User: My target is 2-iminobutanoate/2-iminopropanoate deaminase, and my binder is a nanobody. What is the site like?

Target sequence: MNEAIKTEKAPKAVGAYSQAIKAGGYLYTSGQIPIDPKTGVFVEGGVEAQTKQVMENLKQVIQEAGLDFDDVIKTTIYILDMGDFAAVNKVYEQYFTKTLPARSCVGVASLPKGALVEIELVASYQNK

Starting nanobody: AVQLQASGGGFVQPGGSLRLSCAASGFTVSDNQTGWFRQAPGKEREFVSYINDDDGSTYYEDSVKGRFTISRDNSKNTVYLQMNSLRAEDTATYYCAALIPSREEKTVKRYWGQGTQVTVSS

In silico complex, binder last:
Amino acid sequence: MNEAIKTEKAPKAVGAYSQAIKAGGYLYTSGQIPIDPKTGVFVEGGVEAQTKQVMENLKQVIQEAGLDFDDVIKTTIYILDMGDFAAVNKVYEQYFTKTLPARSCVGVASLPKGALVEIELVASYQNK
Amino acid sequence: AVQLQASGGGFVQPGGSLRLSCAASGFTVSDNQTGWFRQAPGKEREFVSYINDDDGSTYYEDSVKGRFTISRDNSKNTVYLQMNSLRAEDTATYYCAALIPSREEKTVKRYWGQGTQVTVSS
């Protein structure tokens, strides 16, 4: 049976999903949008502020699962406007200090609640 | 133009109740995140409650959970804050706020109404 990860330090799952699932030696997260877990609403600001909140939300989820960003093996970045990629990357790259994860970045027609960015990741328990 | 008109403040004894109203124009409360903040004298403005635009789910600051209830009336484009079991520490100016995405500016902006005073005192 797969183990669901739940923390109040990241936006609550308010639908048919978990914040993350641990299975097969891996952790799979939901996509995170820039919701402040304390207020339940978006952070004010543009793509850099939104990316920061997204990465902080992911940080809380993976820490609850006993992992950190050095354990991340794959990220997927969904961007509303690909012209924002450099700004997203500027924030994103600050969270990785060792081997960088594989990464996909794709432009999409829309994101939930008008978000400018959404990120999901896969992390490994191999080195724990 | 986005406008938020807050009303319903007043003086009340501890344990009493008040209902705040926020009439919105220039956007639809059912399509955006609308809520309440408060500011006590000498303090930063703090989050009180939001109501979500999609399923109407609600969020509350910990100290008001169980005492305050946010709701909305889409036909009147209005959000309400029912405040029960009021305490002296609830004394503050209460502000209605909305978070509205701006496609043109590629950002999310928070818009504020004018405040309404709530005073809880014997």

Expert: The site is mostly loops around a short strand, Gly40 to Phe42. The target offers nonpolar surface at Val41 and Phe42, acidic groups at Glu44, Asp81 and Asp84, and a positive charge at Lys113. All structures and binding outcomes here are computed predictions, not measurements. Numbering runs sequentially along each chain, without an antibody scheme.

User: Call the best design so far the baseline. Is it true, as my colleague thinks, that Lys106Ser binds more poorly than the starting baseline?

Expert: Yes, it is predicted to. In the binder's CDR3, Lys106 forms salt bridges with target Asp81 and Asp84. Serine is short and uncharged, so it probably cannot replace them, and the variant has no reliable placement on the target.

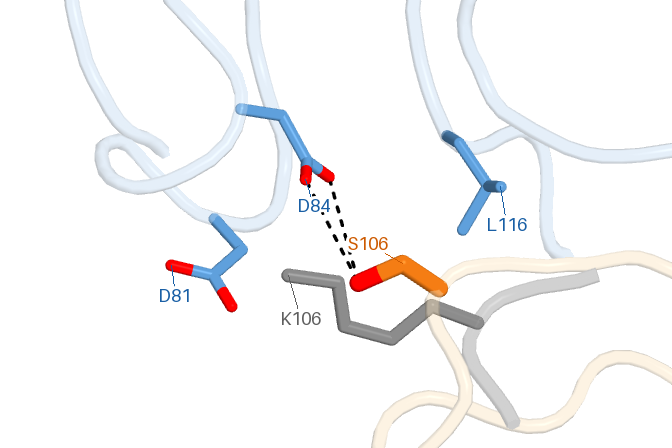
Lys106Ser, with the old side chain gray, the new one orange, and target Asp81, Asp84 and Leu116 blue. These views use one predicted model apiece and draw its polar contacts as dashes; a bond that most other predictions lack is treated as absent in the text.

User: So if I introduce Gln33Leu, does binding go down?

Expert: Yes, predicted binding drops. Gln33 in CDR1 rests against target Val41, while the leucine variant cannot be placed with confidence. Leucine might seem a natural partner for valine, so that contact alone does not explain the loss.

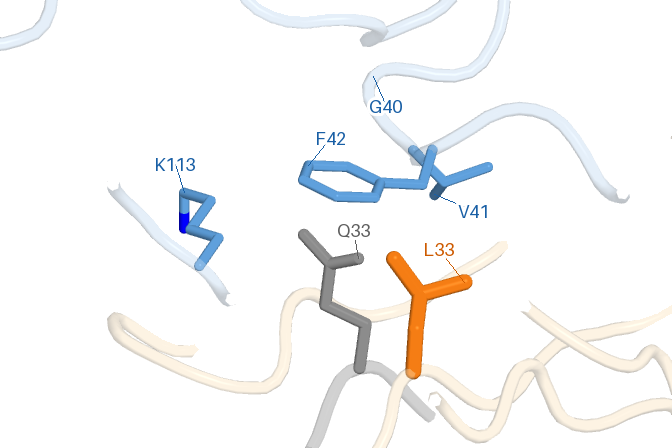
Gln33Leu beside target Gly40, Val41, Phe42 and Lys113.

User: Would Thr107Ile hurt the binder's grip?

Expert: No, binding is expected to hold steady. Thr107 in CDR3 hydrogen-bonds to the backbone of target Gly45 and Gly46. Isoleucine lacks the hydroxyl and lies against Gly45 instead, while binder Leu99 gains contact with target Glu44. Packing may offset the lost bonds, but the swap is not kept.

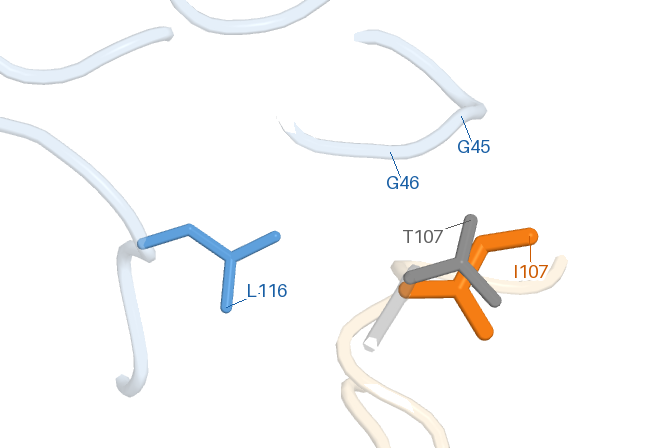
Thr107Ile with target Gly45, Gly46 and Leu116.

User: Is the Tyr50Phe variant a stronger binder?

Expert: No, it is predicted to bind about as well. Tyr50 in CDR2 touches target Thr39 and Val41. Phenylalanine keeps only Val41, and binder Val108 picks up target Glu44. The hydroxyl seems dispensable when the ring remains, though the baseline keeps tyrosine.

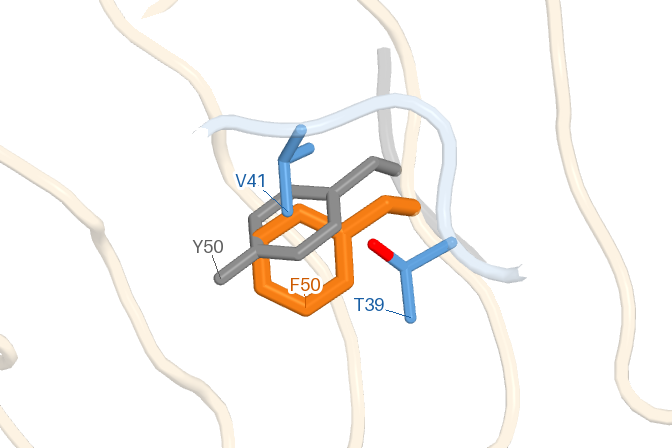
Tyr50Phe next to target Thr39 and Val41.

User: State whether Tyr59Leu is favourable or unfavourable for binding.

Expert: Unfavourable, as modelled. Tyr59 in CDR2 lies against target Thr39 and Gly40, and with leucine no dependable complex emerges. Glycine leaves its backbone exposed, and a broad, flat ring plausibly covers that surface better than a shorter, branched side chain.

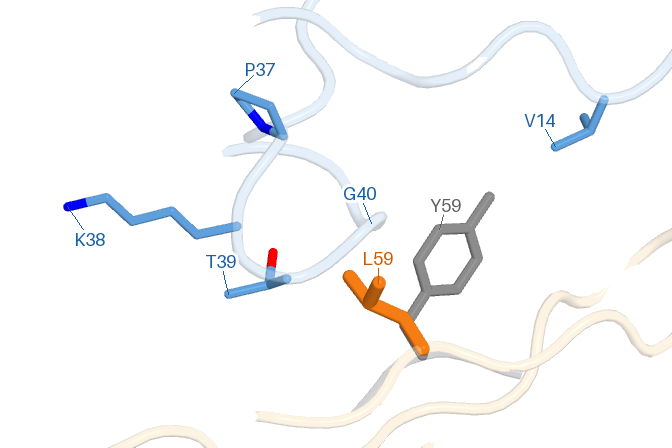
Tyr59Leu, laid onto the earlier design's pose, with target Val14, Pro37, Lys38, Thr39 and Gly40.

User: My colleague expects Leu99Ile + Lys106Arg to bind more poorly than the baseline. Do you agree?

Expert: No, predicted binding is comparable. Both swaps are in CDR3. Isoleucine touches target Val41 as leucine does, and arginine preserves the salt bridges to target Asp81 and Asp84 while reaching Leu116. Binder Val108 also meets target Glu44. Either positive side chain appears able to serve at 106, although arginine is not tested alone. Neither swap carries forward.

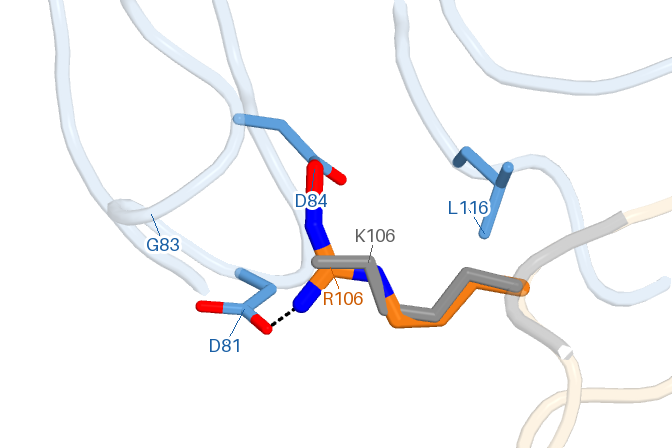
Lys106Arg among target Asp81, Gly83, Asp84 and Leu116.

User: If I introduce Asp54Ser, does binding go down?

Expert: No, it holds steady in the prediction. Asp54 in CDR2 forms a salt bridge with target Lys113, and serine substitutes a hydrogen bond. This charge seems optional, perhaps because binder Asp53 also pairs with that lysine. The baseline is unchanged.

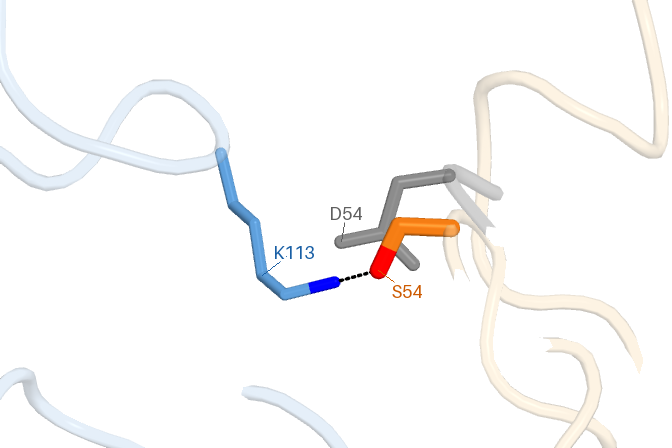
Asp54Ser alongside target Lys113.

User: Would Lys106Tyr loosen the binder's hold on the target?

Expert: Yes, it is expected to weaken binding. The salt bridges to target Asp81 and Asp84 need a positive partner, and the tyrosine variant finds no convincing bound arrangement. Bulk and a hydroxyl apparently do not substitute for charge.

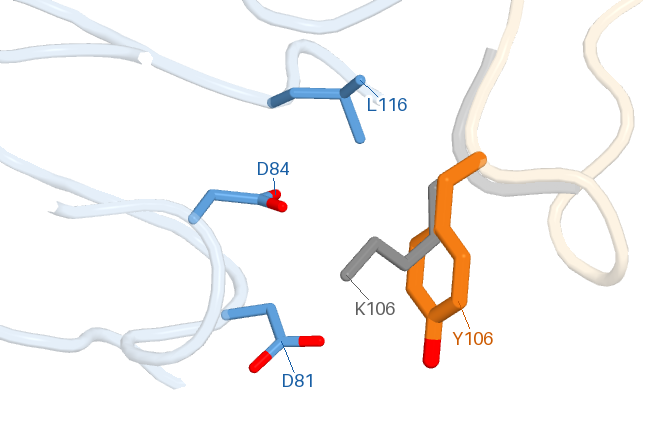
Lys106Tyr with target Asp81, Asp84 and Leu116.

User: Does Thr107Gln make a stronger binder?

Expert: No, its computed binding is about the same. Glutamine trades threonine's hydrogen bonds to the backbone of target Gly45 and Gly46 for packing against Gly45. As with isoleucine, those bonds look replaceable in this baseline. Threonine stays.

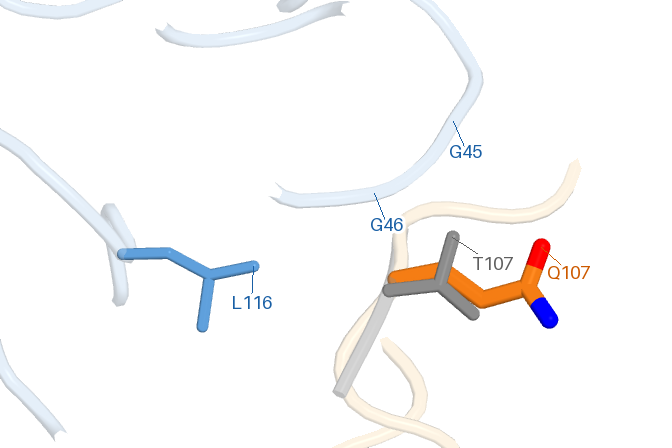
Thr107Gln near target Gly45, Gly46 and Leu116.

User: Is Lys106Asn + Thr107Ser favourable or unfavourable?

Expert: Unfavourable, according to the prediction. The original residues engage target Asp81 and Asp84 and the Gly45 and Gly46 backbone, whereas the variant's placement is too uncertain to assign contacts. Earlier steps make the lost charge the likelier cause, but this step cannot separate the swaps.

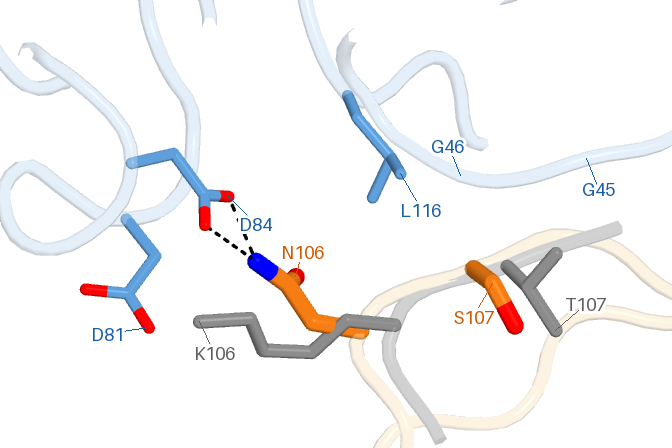
Lys106Asn + Thr107Ser with target Gly45, Gly46, Asp81, Asp84 and Leu116.

User: Is it true, as my colleague suspects, that Val108Thr binds more poorly than the baseline?

Expert: Yes, the prediction agrees. Val108 in CDR3 sits against target Phe42, and its backbone hydrogen-bonds to that of Gly45. Threonine has nearly the same shape, yet yields no trustworthy complex. Putting a hydroxyl in place of a methyl probably suits this nonpolar contact poorly. The starting design is still the baseline.

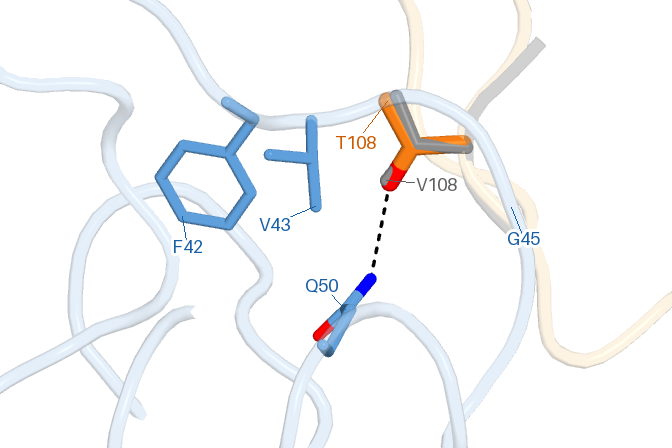
Val108Thr beside target Phe42, Val43, Gly45 and Gln50.

User: So if I introduce Pro101Asn, does binding go down?

Expert: No, predicted binding goes up. Pro101 in CDR3 only grazes target Lys113, while asparagine hydrogen-bonds to the backbone of Gly114. Binder Lys106 also gains contact with target Leu116, and binder Val108 with target Glu44. The new bond may help, as may freeing the loop from proline's constraint. This becomes the baseline.

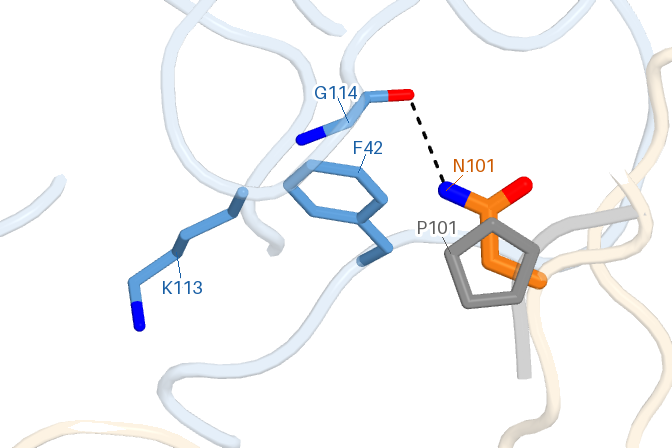
Pro101Asn with target Phe42, Lys113 and Gly114.

User: Would Ser30Arg + Leu99Val hurt the grip?

Expert: No, it is expected to improve it. Position 30 in CDR1 makes no consistent target contact as either residue. Valine at 99 keeps leucine's contact with target Val41, and binder Val108 now reaches target Val43. A smaller side chain might let CDR3 settle closer, but neither swap can be credited alone. Both join Asn101 in the baseline.

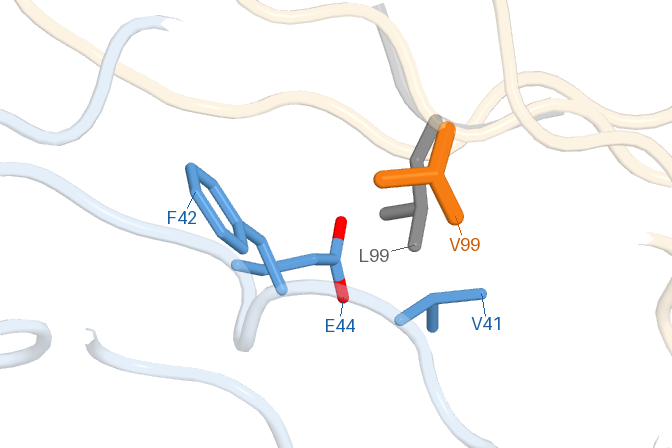
Leu99Val near target Val41, Phe42 and Glu44.

User: Is the Lys106Gln variant a stronger binder?

Expert: No, it is predicted to be far weaker. Glutamine retains lysine's contact with target Leu116 but loses the salt bridges to Asp81 and Asp84. Since the packing survives, this points strongly to charge as what matters here. Lysine stays.

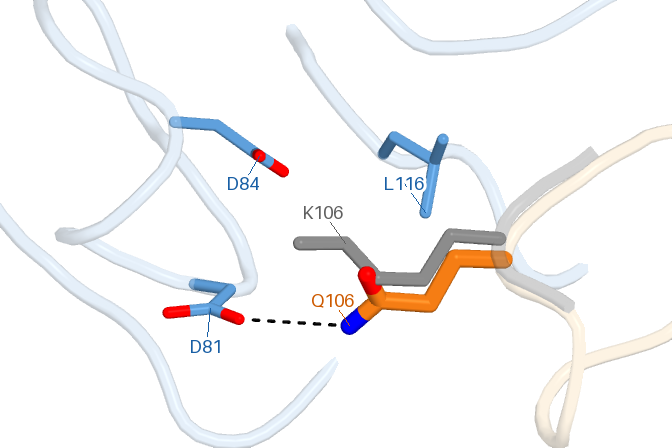
Lys106Gln alongside target Asp81, Asp84 and Leu116.

User: State whether Asn52Leu is favourable or unfavourable for binding.

Expert: Favourable, and by a large predicted margin. In the baseline, Asn52 in CDR2 hydrogen-bonds to target Lys113. Leucine gives that up and settles against target Gly40. Covering the strand with a nonpolar side chain is plausibly worth more than a hydrogen bond that competes with water. Leu52 enters the baseline.

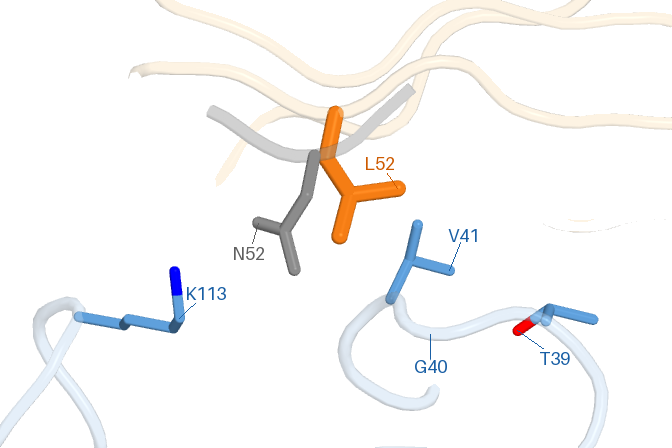
Asn52Leu with target Thr39, Gly40, Val41 and Lys113.

User: My colleague thinks Arg103Tyr + Thr107Asn binds more poorly than that baseline. What is your view?

Expert: Yes, modelled binding is much poorer. In CDR3, Arg103 only brushes target Lys113 and Gly114, whereas tyrosine lies against Leu80 and Gly114. Asparagine at 107 replaces threonine's hydrogen bond to the target's Gly45 backbone with one to Gly46, while touching Gly45. Binder Asp54 also regains a salt bridge to target Lys113 that the baseline now lacks. These contacts do not explain the loss or show which swap causes it, and neither is kept.

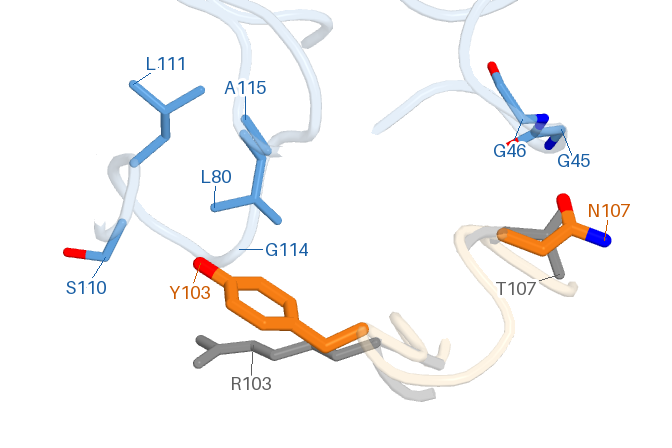
Arg103Tyr + Thr107Asn with target residues including Gly45, Gly46, Leu80 and Gly114.

User: And if I introduce Leu52Arg, does binding go down?

Expert: Yes, it drops sharply in the prediction. Arginine still touches target Gly40, as leucine does, but brings a positive charge close to target Lys113. Repulsion is the likely cost, so leucine stays.

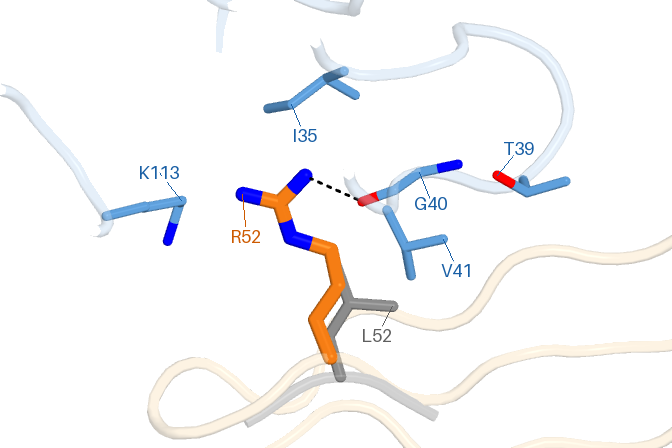
Leu52Arg among target Ile35, Thr39, Gly40, Val41 and Lys113.

User: Would Tyr50Glu hurt the binder's grip?

Expert: Yes, it is expected to weaken it greatly. Glutamate keeps tyrosine's contact with target Val41 but loses Thr39. Binder Arg110 also loses its salt bridge to target Glu44, although binder Asp54 regains one with target Lys113. Phenylalanine gives up Thr39 without penalty in the earlier baseline, so the likelier problem is exchanging a ring for a charge beside nonpolar Val41. Tyrosine stays.

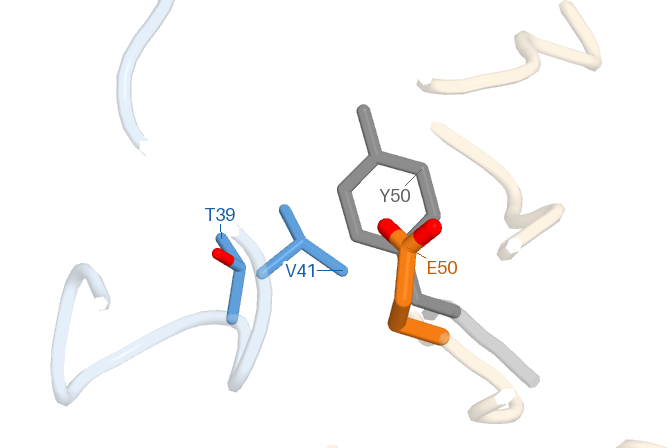
Tyr50Glu next to target Thr39 and Val41.

User: Which design comes out best overall?

Expert: The one carrying Ser30Arg + Asn52Leu + Leu99Val + Pro101Asn. It is predicted to bind far better than the start, and its interface is modelled with confidence.

Final nanobody: AVQLQASGGGFVQPGGSLRLSCAASGFTVRDNQTGWFRQAPGKEREFVSYILDDDGSTYYEDSVKGRFTISRDNSKNTVYLQMNSLRAEDTATYYCAAVINSREEKTVKRYWGQGTQVTVSS

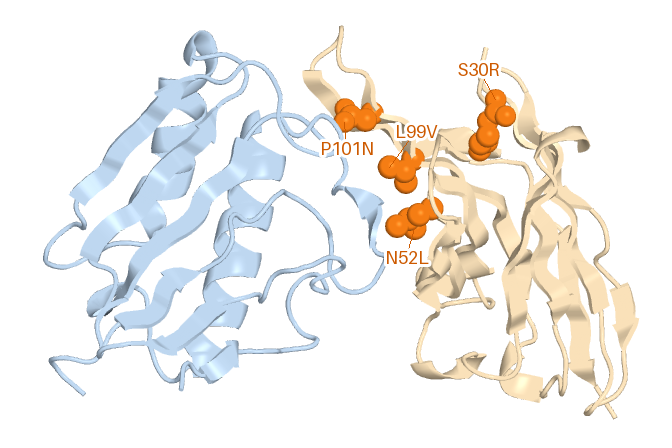
The whole final complex, with the target pale blue, the binder pale orange, and side chains that differ from the start as orange spheres.

User: What does this target want from a binder?

Expert: The predictions favour covering the target's stretch from Thr39 to Glu44 with mostly nonpolar side chains. On the binder, that means aromatic rings at 50 and 59, leucine at 52, an aliphatic residue such as valine at 99, and valine at 108. Position 33 is an exception, preferring glutamine to leucine.

Around that patch, they favour a positive residue at binder position 106 for target Asp81 and Asp84, and asparagine at 101, which in the final design bonds to the backbone of target Lys113 and Gly114. Binder Phe47, Asp53 and Arg110 meet target Thr39, Lys113 and Glu44 respectively, but no swap tests them. Binder positions 54 and 107 tolerate the single swaps tried.

The predictions argue against a neutral residue at 106, a positive one at 52, an acid at 50, a polar replacement at 108 and loss of the ring at 59. They also disfavour Arg103Tyr + Thr107Asn, a reminder that added contacts need not mean stronger predicted binding.